# Nanobody substitutions at the surface of RlpA

The target was the bacterial protein RlpA, a probable endolytic peptidoglycan transglycosylase.

Target sequence: MRLLKFVCFSSVLGLLYACSPKVSQQGKASYYADKFDGRKTASGEIFRNHKLTAAHKTLPFGTKVKVTNLNNGKTVKVRVNDRGPFVAGRIIDLSKKAAKKIDIDKEGVAKVKITYKK

Starting nanobody (VHH): DVQLVESGGGLVQPGGSLRLSCAASGFTSSIYIMGWFRQAPGKEREFIGAIIRSSGTTFYAVSVKGRFTISRDNSKNTLYLQMNSLRPEDTAVYYCAAVPDPKPGGGGYEWYWGQGTLVTVSS

The predicted pose of the binder on its target:
């Protein structure tokens, strides 16, 4: 009721999403092979190595996801436009540009944390 | 030629149930994953769920969890979608999709698509 109520009330109209809970998930990430550049994803969108996109098993297409490489702390924001990976322990596959931004392209498969709004 | 043929669509009242089928043929290798997608008029394609053929492991979108069930009959290369507690917002063309073996080593899958079957939920 205290300070928190005033901050939320004063800012709520412009910051409704600031009060929404975020979800995190940990697992392994990999990235798309070059041969997929120009192919349709499961969403129907054309995959591009140079765009910041990702595959996730179930998140709605268009969901924005922050990916953190747990080995180096680097982050990248991606948009879900595809399905998969359907492999135990892998939670996200990144476009090559996204993988390069957090040095996953050098590691092949890396431990990550993903964070997104519900 | 690869073919995925959906059937079982139709008109159903809210709260009702419907069962969709998808027969797959023409794959030169075995099928790795089969799944259901839908597209409502004026909206983007939406993932419903998928099943890994060999293990039977399923994945569902939050929007249908608890109401829809995916199953398969591997001997007939047939995928099913049982839809219960249907709502007007479930109205869409429902598409079967499949990914053949071998599965990719990295990211990305090559999806094959059926023609779709229309489901209308209306009173």
């Amino acid at each position: 009721m205290r300070l928190l109520k005033f901050v939320c009330f004063s800012s709520v109209l412009g910051l409704l999403y600031a009060c929404s809970p975020k979800v995190s998930q940990q697992g392994k990430a990999s990235y798309y092979a070059d041969k997929f550049d120009g192919r349709k994803t499961a969403s129907g969108e054309i995959f591009r190595n140079h765009k910041l996109t990702a595959a996730h098993k179930t998140l709605p297409f268009g969901t924005k996801v922050k990916v953190t490489n747990l080995n180096n702390g680097k982050t990248v924001k991606v948009r879900v436009n595809d399905r998969g990976p359907f492999v135990a322990g892998r939670i996200i596959d990144l476009s090559k540009k996204a993988a390069k931004k957090i040095d996953i392209d050098k590691e092949g498969v890396a431990k990550v944390k993903i964070t997104y709004k519900k | 030629d690869v073919q995925l043929v959906e059937s079982g669509g139709g008109l159903v009242q809210p709260g009702g149930s419907l069962r969709l089928s998808c027969a797959a043929s023409g794959f030169t290798s075995s099928i790795y994953i089969m799944g259901w997608f839908r597209q409502a008029p004026g909206k983007e394609r939406e993932f419903i769920g998928a099943i890994i053929r060999s293990s039977g492991t399923t994945f569902y979108a939050v929007s249908v969890k608890g109401r829809f069930t995916i199953s398969r009959d591997n001997s007939k290369n047939t995928l099913y979608l049982q839809m219960n507690s249907l709502r007007p917002e479930d109205t869409a063309v429902y598409y079967c999709a499949a990914v053949p073996d071998p599965k990719p080593g990295g990211g990305g899958y090559e999806w094959y698509w059926g023609q779709g079957t229309l489901v209308t939920v209306s009173s």

Numbering is sequential along each chain and follows no antibody scheme. None of these binders was made or assayed; structures and outcomes alike were computed.

The site consisted largely of loops, including target G84–A88, with strands contributing Y31, R39 and D93 and a helix contributing K35 and F36. Initially, binder I33, F59, Y109 and W111 surrounded target F86, while framework aromatics lay against target A42 and R83. In CDR3, G107 formed a backbone hydrogen bond with target Y31, and E110 formed a salt bridge with target R39.

## Variant 1

I33->V + I52->Y + G108->A brought a large predicted loss in binding relative to the start. Binder I33 had rested on target F86, I52 had grazed that ring, and G108 had skimmed target Y32, F36 and D93. No reliable complex emerged, so the damage could not be traced to one substitution.

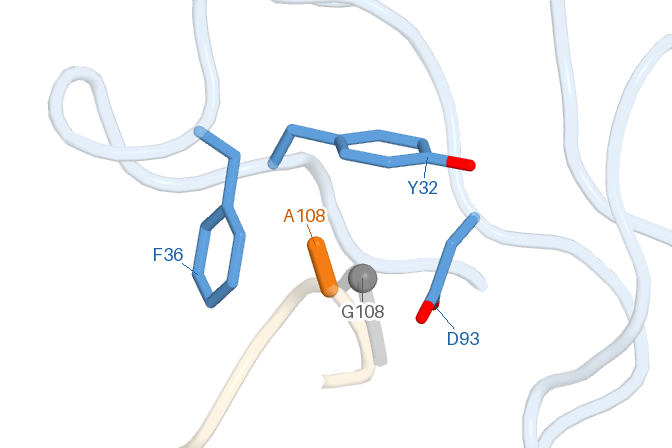
G108->A near target Y32, F36 and D93, with the old side chain gray, the new one orange and target residues blue. Throughout, dashed lines are the polar contacts of just the one model drawn; the text goes by what most predictions agree on, which may be fewer bonds.

## Variant 2

With I33->V + P102->D, predicted affinity improved greatly, and this became the working design. Valine, one carbon smaller than isoleucine, kept the hydrophobic contact with target F86. Neither proline nor aspartate at binder position 102 touched the target consistently, so these contacts left the gain unexplained.

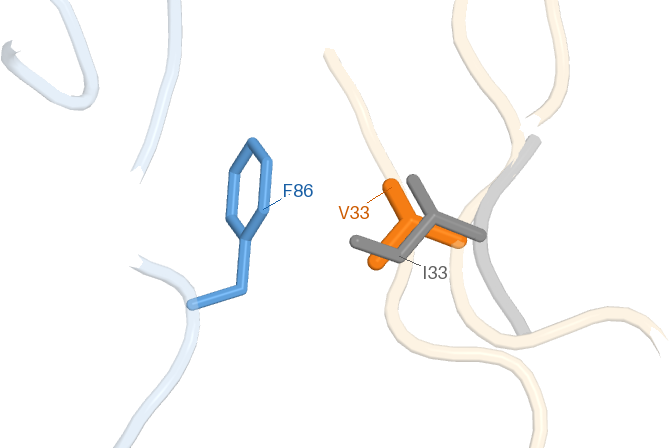
I33->V beside target F86.

## Variant 3

V33->A + G107->S + G108->A fell far below the working design in predicted binding. Binder V33 had contacted target F86, and G107 had hydrogen-bonded to the backbone of target Y31 and A33. The variant could not be placed confidently. Trimming the valine while adding side chains to a close-fitting glycine stretch may have disturbed both patches.

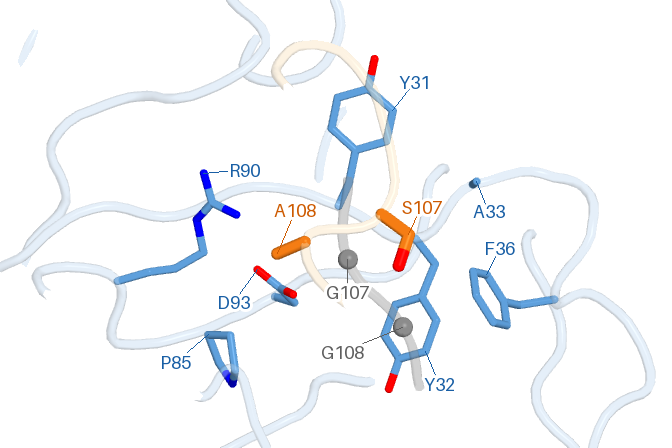
G107->S + G108->A near target Y31, Y32, A33 and D93.

## Variant 4

For V33->F + W111->D, the computed consequence was a large loss in binding, with no dependable bound structure. Binder W111 had spanned target A42, R83 and F86, a surface that a small, charged aspartate could hardly cover. Phenylalanine at binder position 33 may also have crowded target F86.

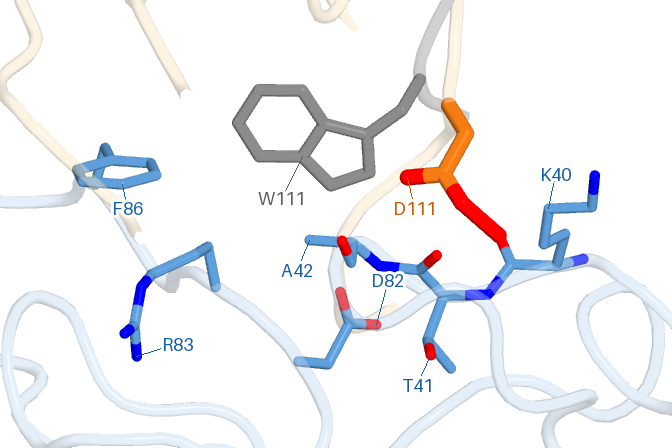
W111->D near target A42, R83 and F86.

## Variant 5

G107->M + Y109->R severely compromised predicted affinity. Binder Y109 had lain along target G84–F86 and hydrogen-bonded to the F86 backbone; arginine instead contacted target Y32 and formed a salt bridge with D93. Methionine touched target R90 in place of the glycine's backbone bonds. The new charge pair apparently could not repay what was lost.

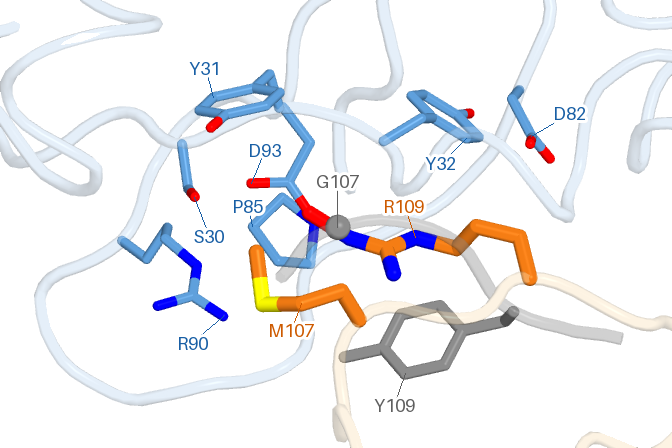
G107->M + Y109->R near target Y32, R90 and D93.

## Variant 6

G106->A + G107->H + Y109->V was predicted to underperform the working design badly. Binder position 106 remained marginal, while histidine traded the glycine's backbone pairing for hydrogen bonds to target S30 and D93 and nearby packing. Valine only brushed target F36 and R83, abandoning the tyrosine's hold on the F86 loop. Added hydrogen bonds alone were thus a poor guide.

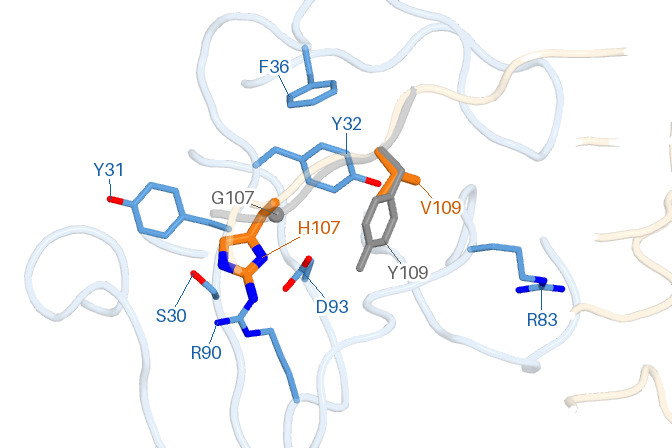
G107->H + Y109->V near target S30, F36, R83 and D93.

## Variant 7

F59->Y + G108->K + Y109->V produced a large loss in modelled binding and no trustworthy complex. Binder F59 had contacted target K57 and F86, and tyrosine added only a hydroxyl. The likelier culprits were the long lysine where glycine had skirted the target and the removal of the binder's Y109 ring.

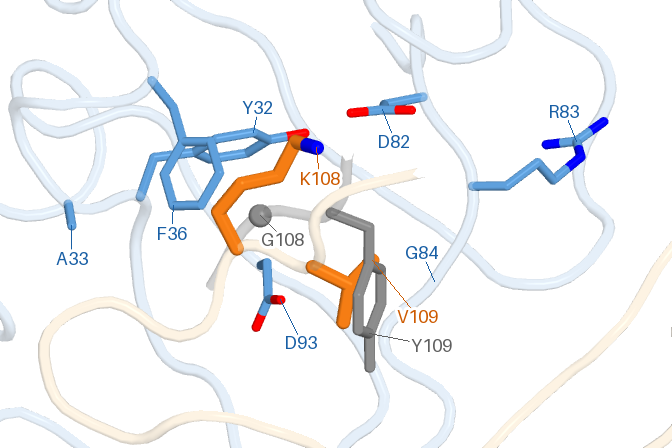
G108->K + Y109->V near target Y32, F36 and D93.

## Variant 8

Expected affinity dropped sharply with G107->N + Y109->W + W111->I, and the binding orientation was unresolved. Both CDR3 aromatics that had met target F86 were changed, one enlarged and one shrunk, along with a backbone-bonding glycine. Hydrophobic character alone was apparently insufficient.

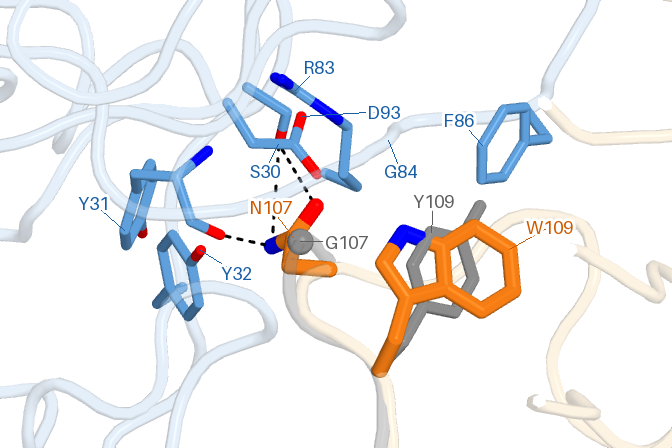
G107->N + Y109->W near target Y31, G84 and F86.

## Variant 9

G108->E + Y109->A trailed the working design by a wide predicted margin, without a reliable placement. Alanine lacked the ring that had covered target G84–F86. Glutamate may also have brought unwelcome bulk and negative charge near target D93.

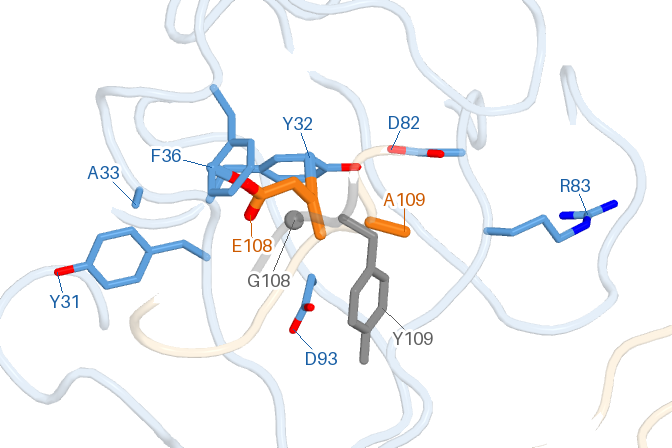
G108->E + Y109->A near target Y32, D82 and D93.

## Variant 10

G106->H + G107->R made little difference to predicted binding and was not carried forward. Where binder G106 had only grazed the surface, histidine rested on target V87 and hydrogen-bonded through its backbone to R90. Arginine preserved bonds to the backbone of target Y31 and A33, which may explain why so much added bulk was tolerated.

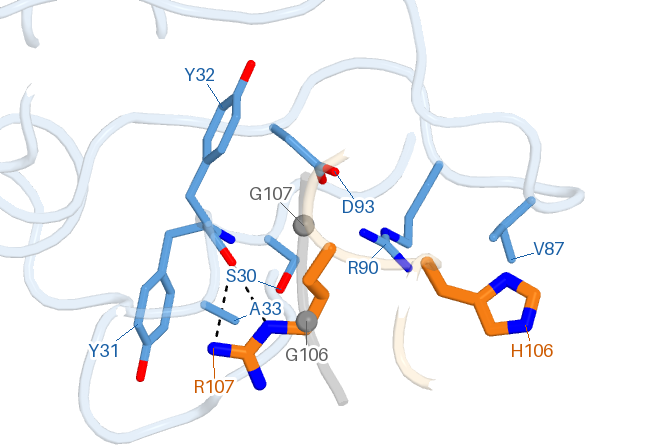
G106->H + G107->R near target Y31, A33, V87 and R90.

## Variant 11

A50->M + Y109->I + E110->P left computed affinity much weaker and the complex undefined. Binder A50 had lightly touched target F86, perhaps leaving little room for methionine. Isoleucine removed an aromatic ring, while proline could not keep the salt bridge to target R39 and would have constrained CDR3.

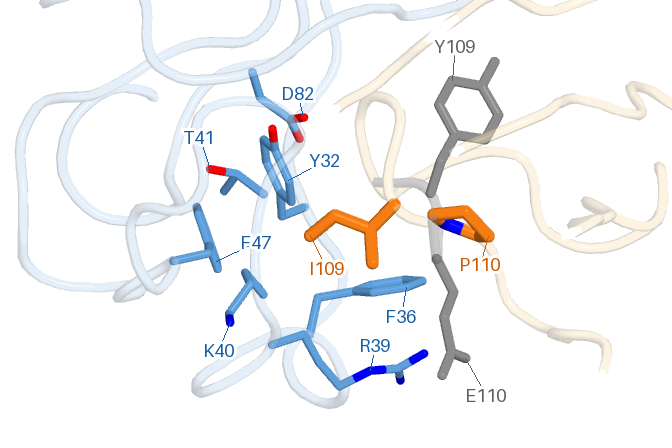
Y109->I + E110->P near target Y32, F36 and R39.

## Variant 12

I52->N + E110->T outperformed the working design in predicted binding and replaced it. Asparagine exchanged packing against target F86 for a hydrogen bond to its backbone, and threonine exchanged the salt bridge with target R39 for a hydrogen bond. Either short polar side chain could have helped.

The interface also shifted. Binder Y32 and F59 gained contact with target V87, and binder F47 with target F86. Binder F37 left target F61, while Y109 lost its contact with target P85 and its bond to the F86 backbone.

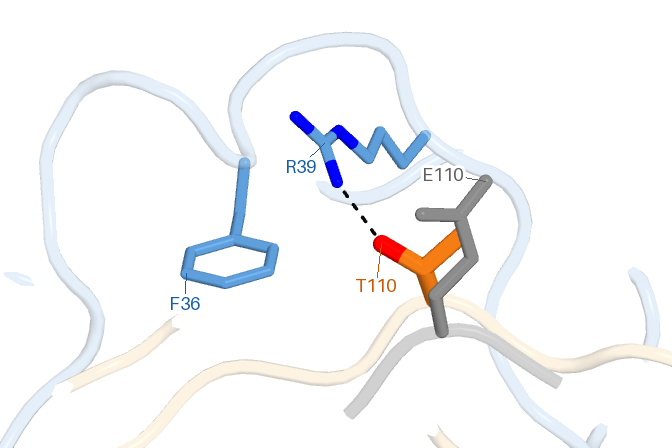
E110->T near target F36 and R39.

## Variant 13

Y32->W + K103->Y + G108->L caused a large predicted loss, with no credible bound arrangement. Binder Y32 had touched target F86 and V87 and bonded to the F86 backbone, and tryptophan lacked its hydroxyl. Binder K103 had leaned on target F36. Disturbing either contact, or crowding the surface with leucine, could have been responsible.

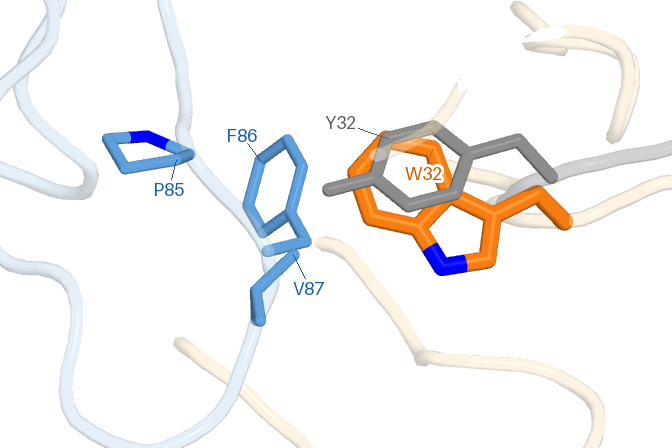
Binder Y32->W near target P85, F86 and V87.

## Variant 14

Predicted affinity was heavily compromised by N52->Y + D102->G. Tyrosine kept a bond to the target F86 backbone and added packing, although binder F47 and A50 lost contact with that residue. In the working design, D102 had by now acquired a backbone hydrogen bond to target K35, packing against F36 and a salt bridge with R39. Glycine held none of these, a plausible source of the loss.

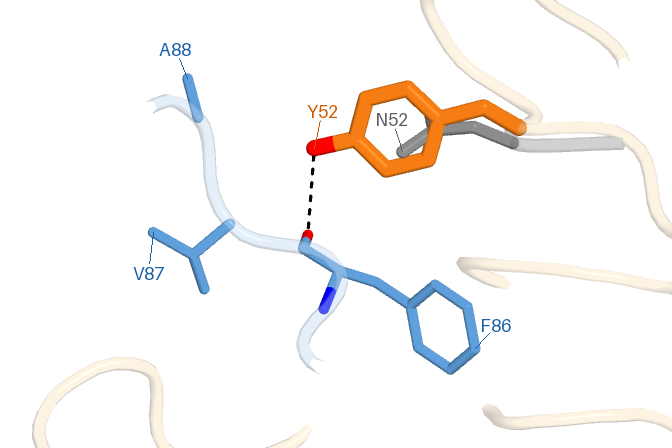
N52->Y near target F86, V87 and A88, with the old binder laid onto the new pose.

## Variant 15

V33->L + Y109->R stood far behind the working design in computed binding. Leucine still touched target F86. Binder Y109 had settled against target Y32, hydrogen-bonding to D93; arginine formed salt bridges with target D82 and D93 and hydrogen bonds to Y32 and R83. These contacts did not explain the loss, though stripping water from charged groups may have been costly.

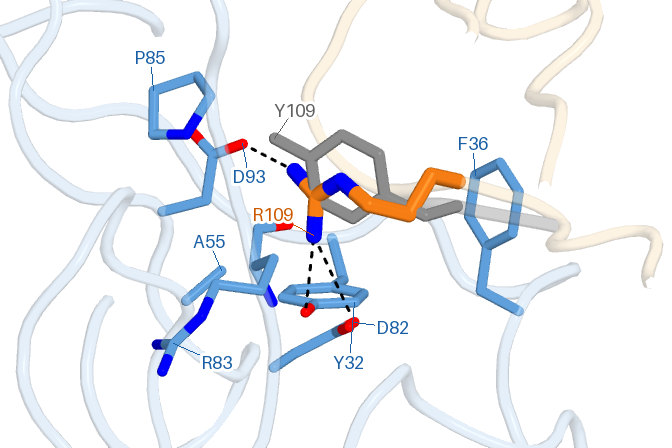
Y109->R near target Y32, D82, R83 and D93.

## Variant 16

G105->T + G108->V led to a large loss in predicted complex formation. Binder position 105 stayed peripheral, while valine pressed against target Y32 and D82. Binder Y32 lost target V87, and binder K103 lost target F36, suggesting that the branched side chains had displaced the binding loops.

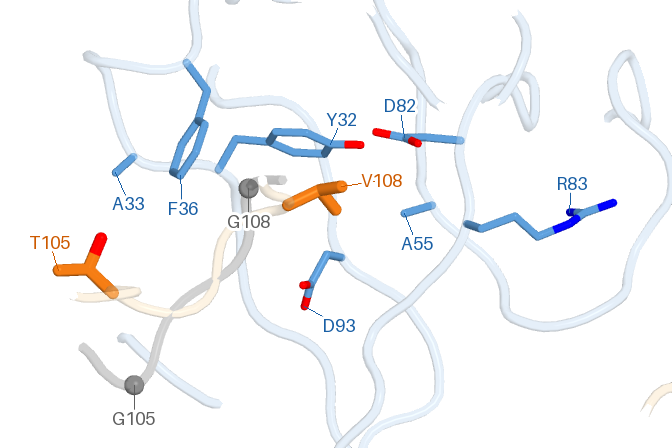
G105->T + G108->V near target Y32, A33, F36 and D82.

## Variant 17

F59->Y + K103->N + G107->A was predicted to outperform the working design and was kept. Tyrosine retained target K57 and F86 but lost V87, while asparagine contacted target K35 as well as F36. Alanine nestled against target Y31 and D93, with a backbone bond to A33 replacing the glycine's bond to Y31. Its methyl may have filled a small gap, but its contribution was not isolated.

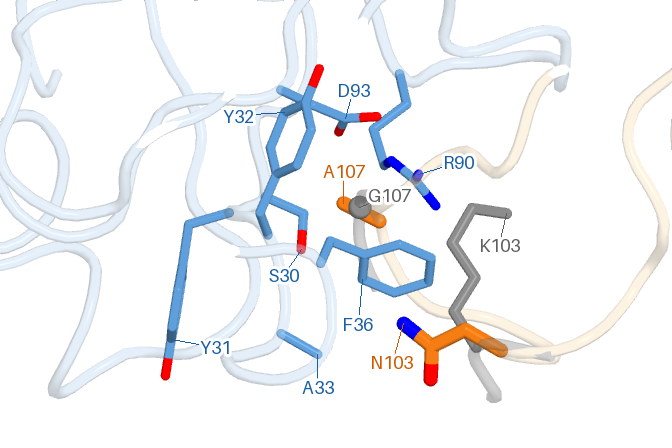
K103->N + G107->A near target Y31, A33, F36 and D93.

## The resulting design

Variant 17 was the best overall, with predicted binding far better than the start. It carried I33->V + I52->N + F59->Y + P102->D + K103->N + G107->A + E110->T.

Final sequence: DVQLVESGGGLVQPGGSLRLSCAASGFTSSIYVMGWFRQAPGKEREFIGAINRSSGTTYYAVSVKGRFTISRDNSKNTLYLQMNSLRPEDTAVYYCAAVPDDNPGGAGYTWYWGQGTLVTVSS

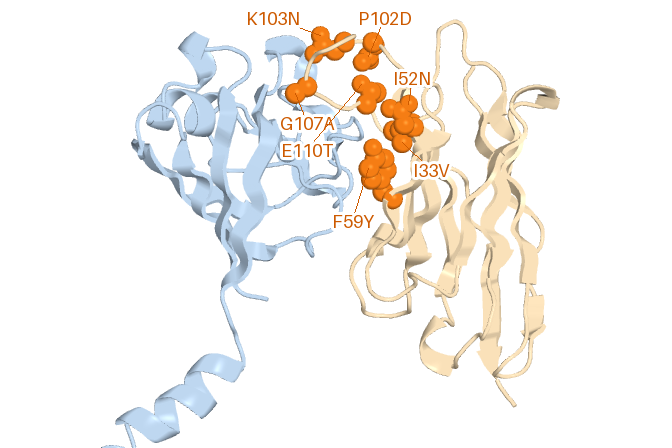
The whole final complex, with the target pale blue, the binder pale orange and side chains that differ from the start as orange spheres.

## What RlpA wants from a binder

The predictions favored surrounding target F86 with aromatics (binder Y32, F47, Y59 and W111) and small hydrophobic residues (V33 and A50), with binder N52 bonding to its backbone. Framework F37 and W113 covered target A42. Near target K35, F36 and R39, they favored short polar or acidic side chains: binder D102, N103 and T110.

Along target Y31–A33, the preferred binder residues were A107, G108 and Y109. Position 107 accepted alanine or arginine in variants that preserved backbone pairing. Every variant replacing G108, Y109 or W111 had much weaker predicted binding, although each carried other substitutions too. The predictions therefore argued against adding a side chain at binder position 108, giving up either CDR3 aromatic, or trading Y109 for extra salt bridges.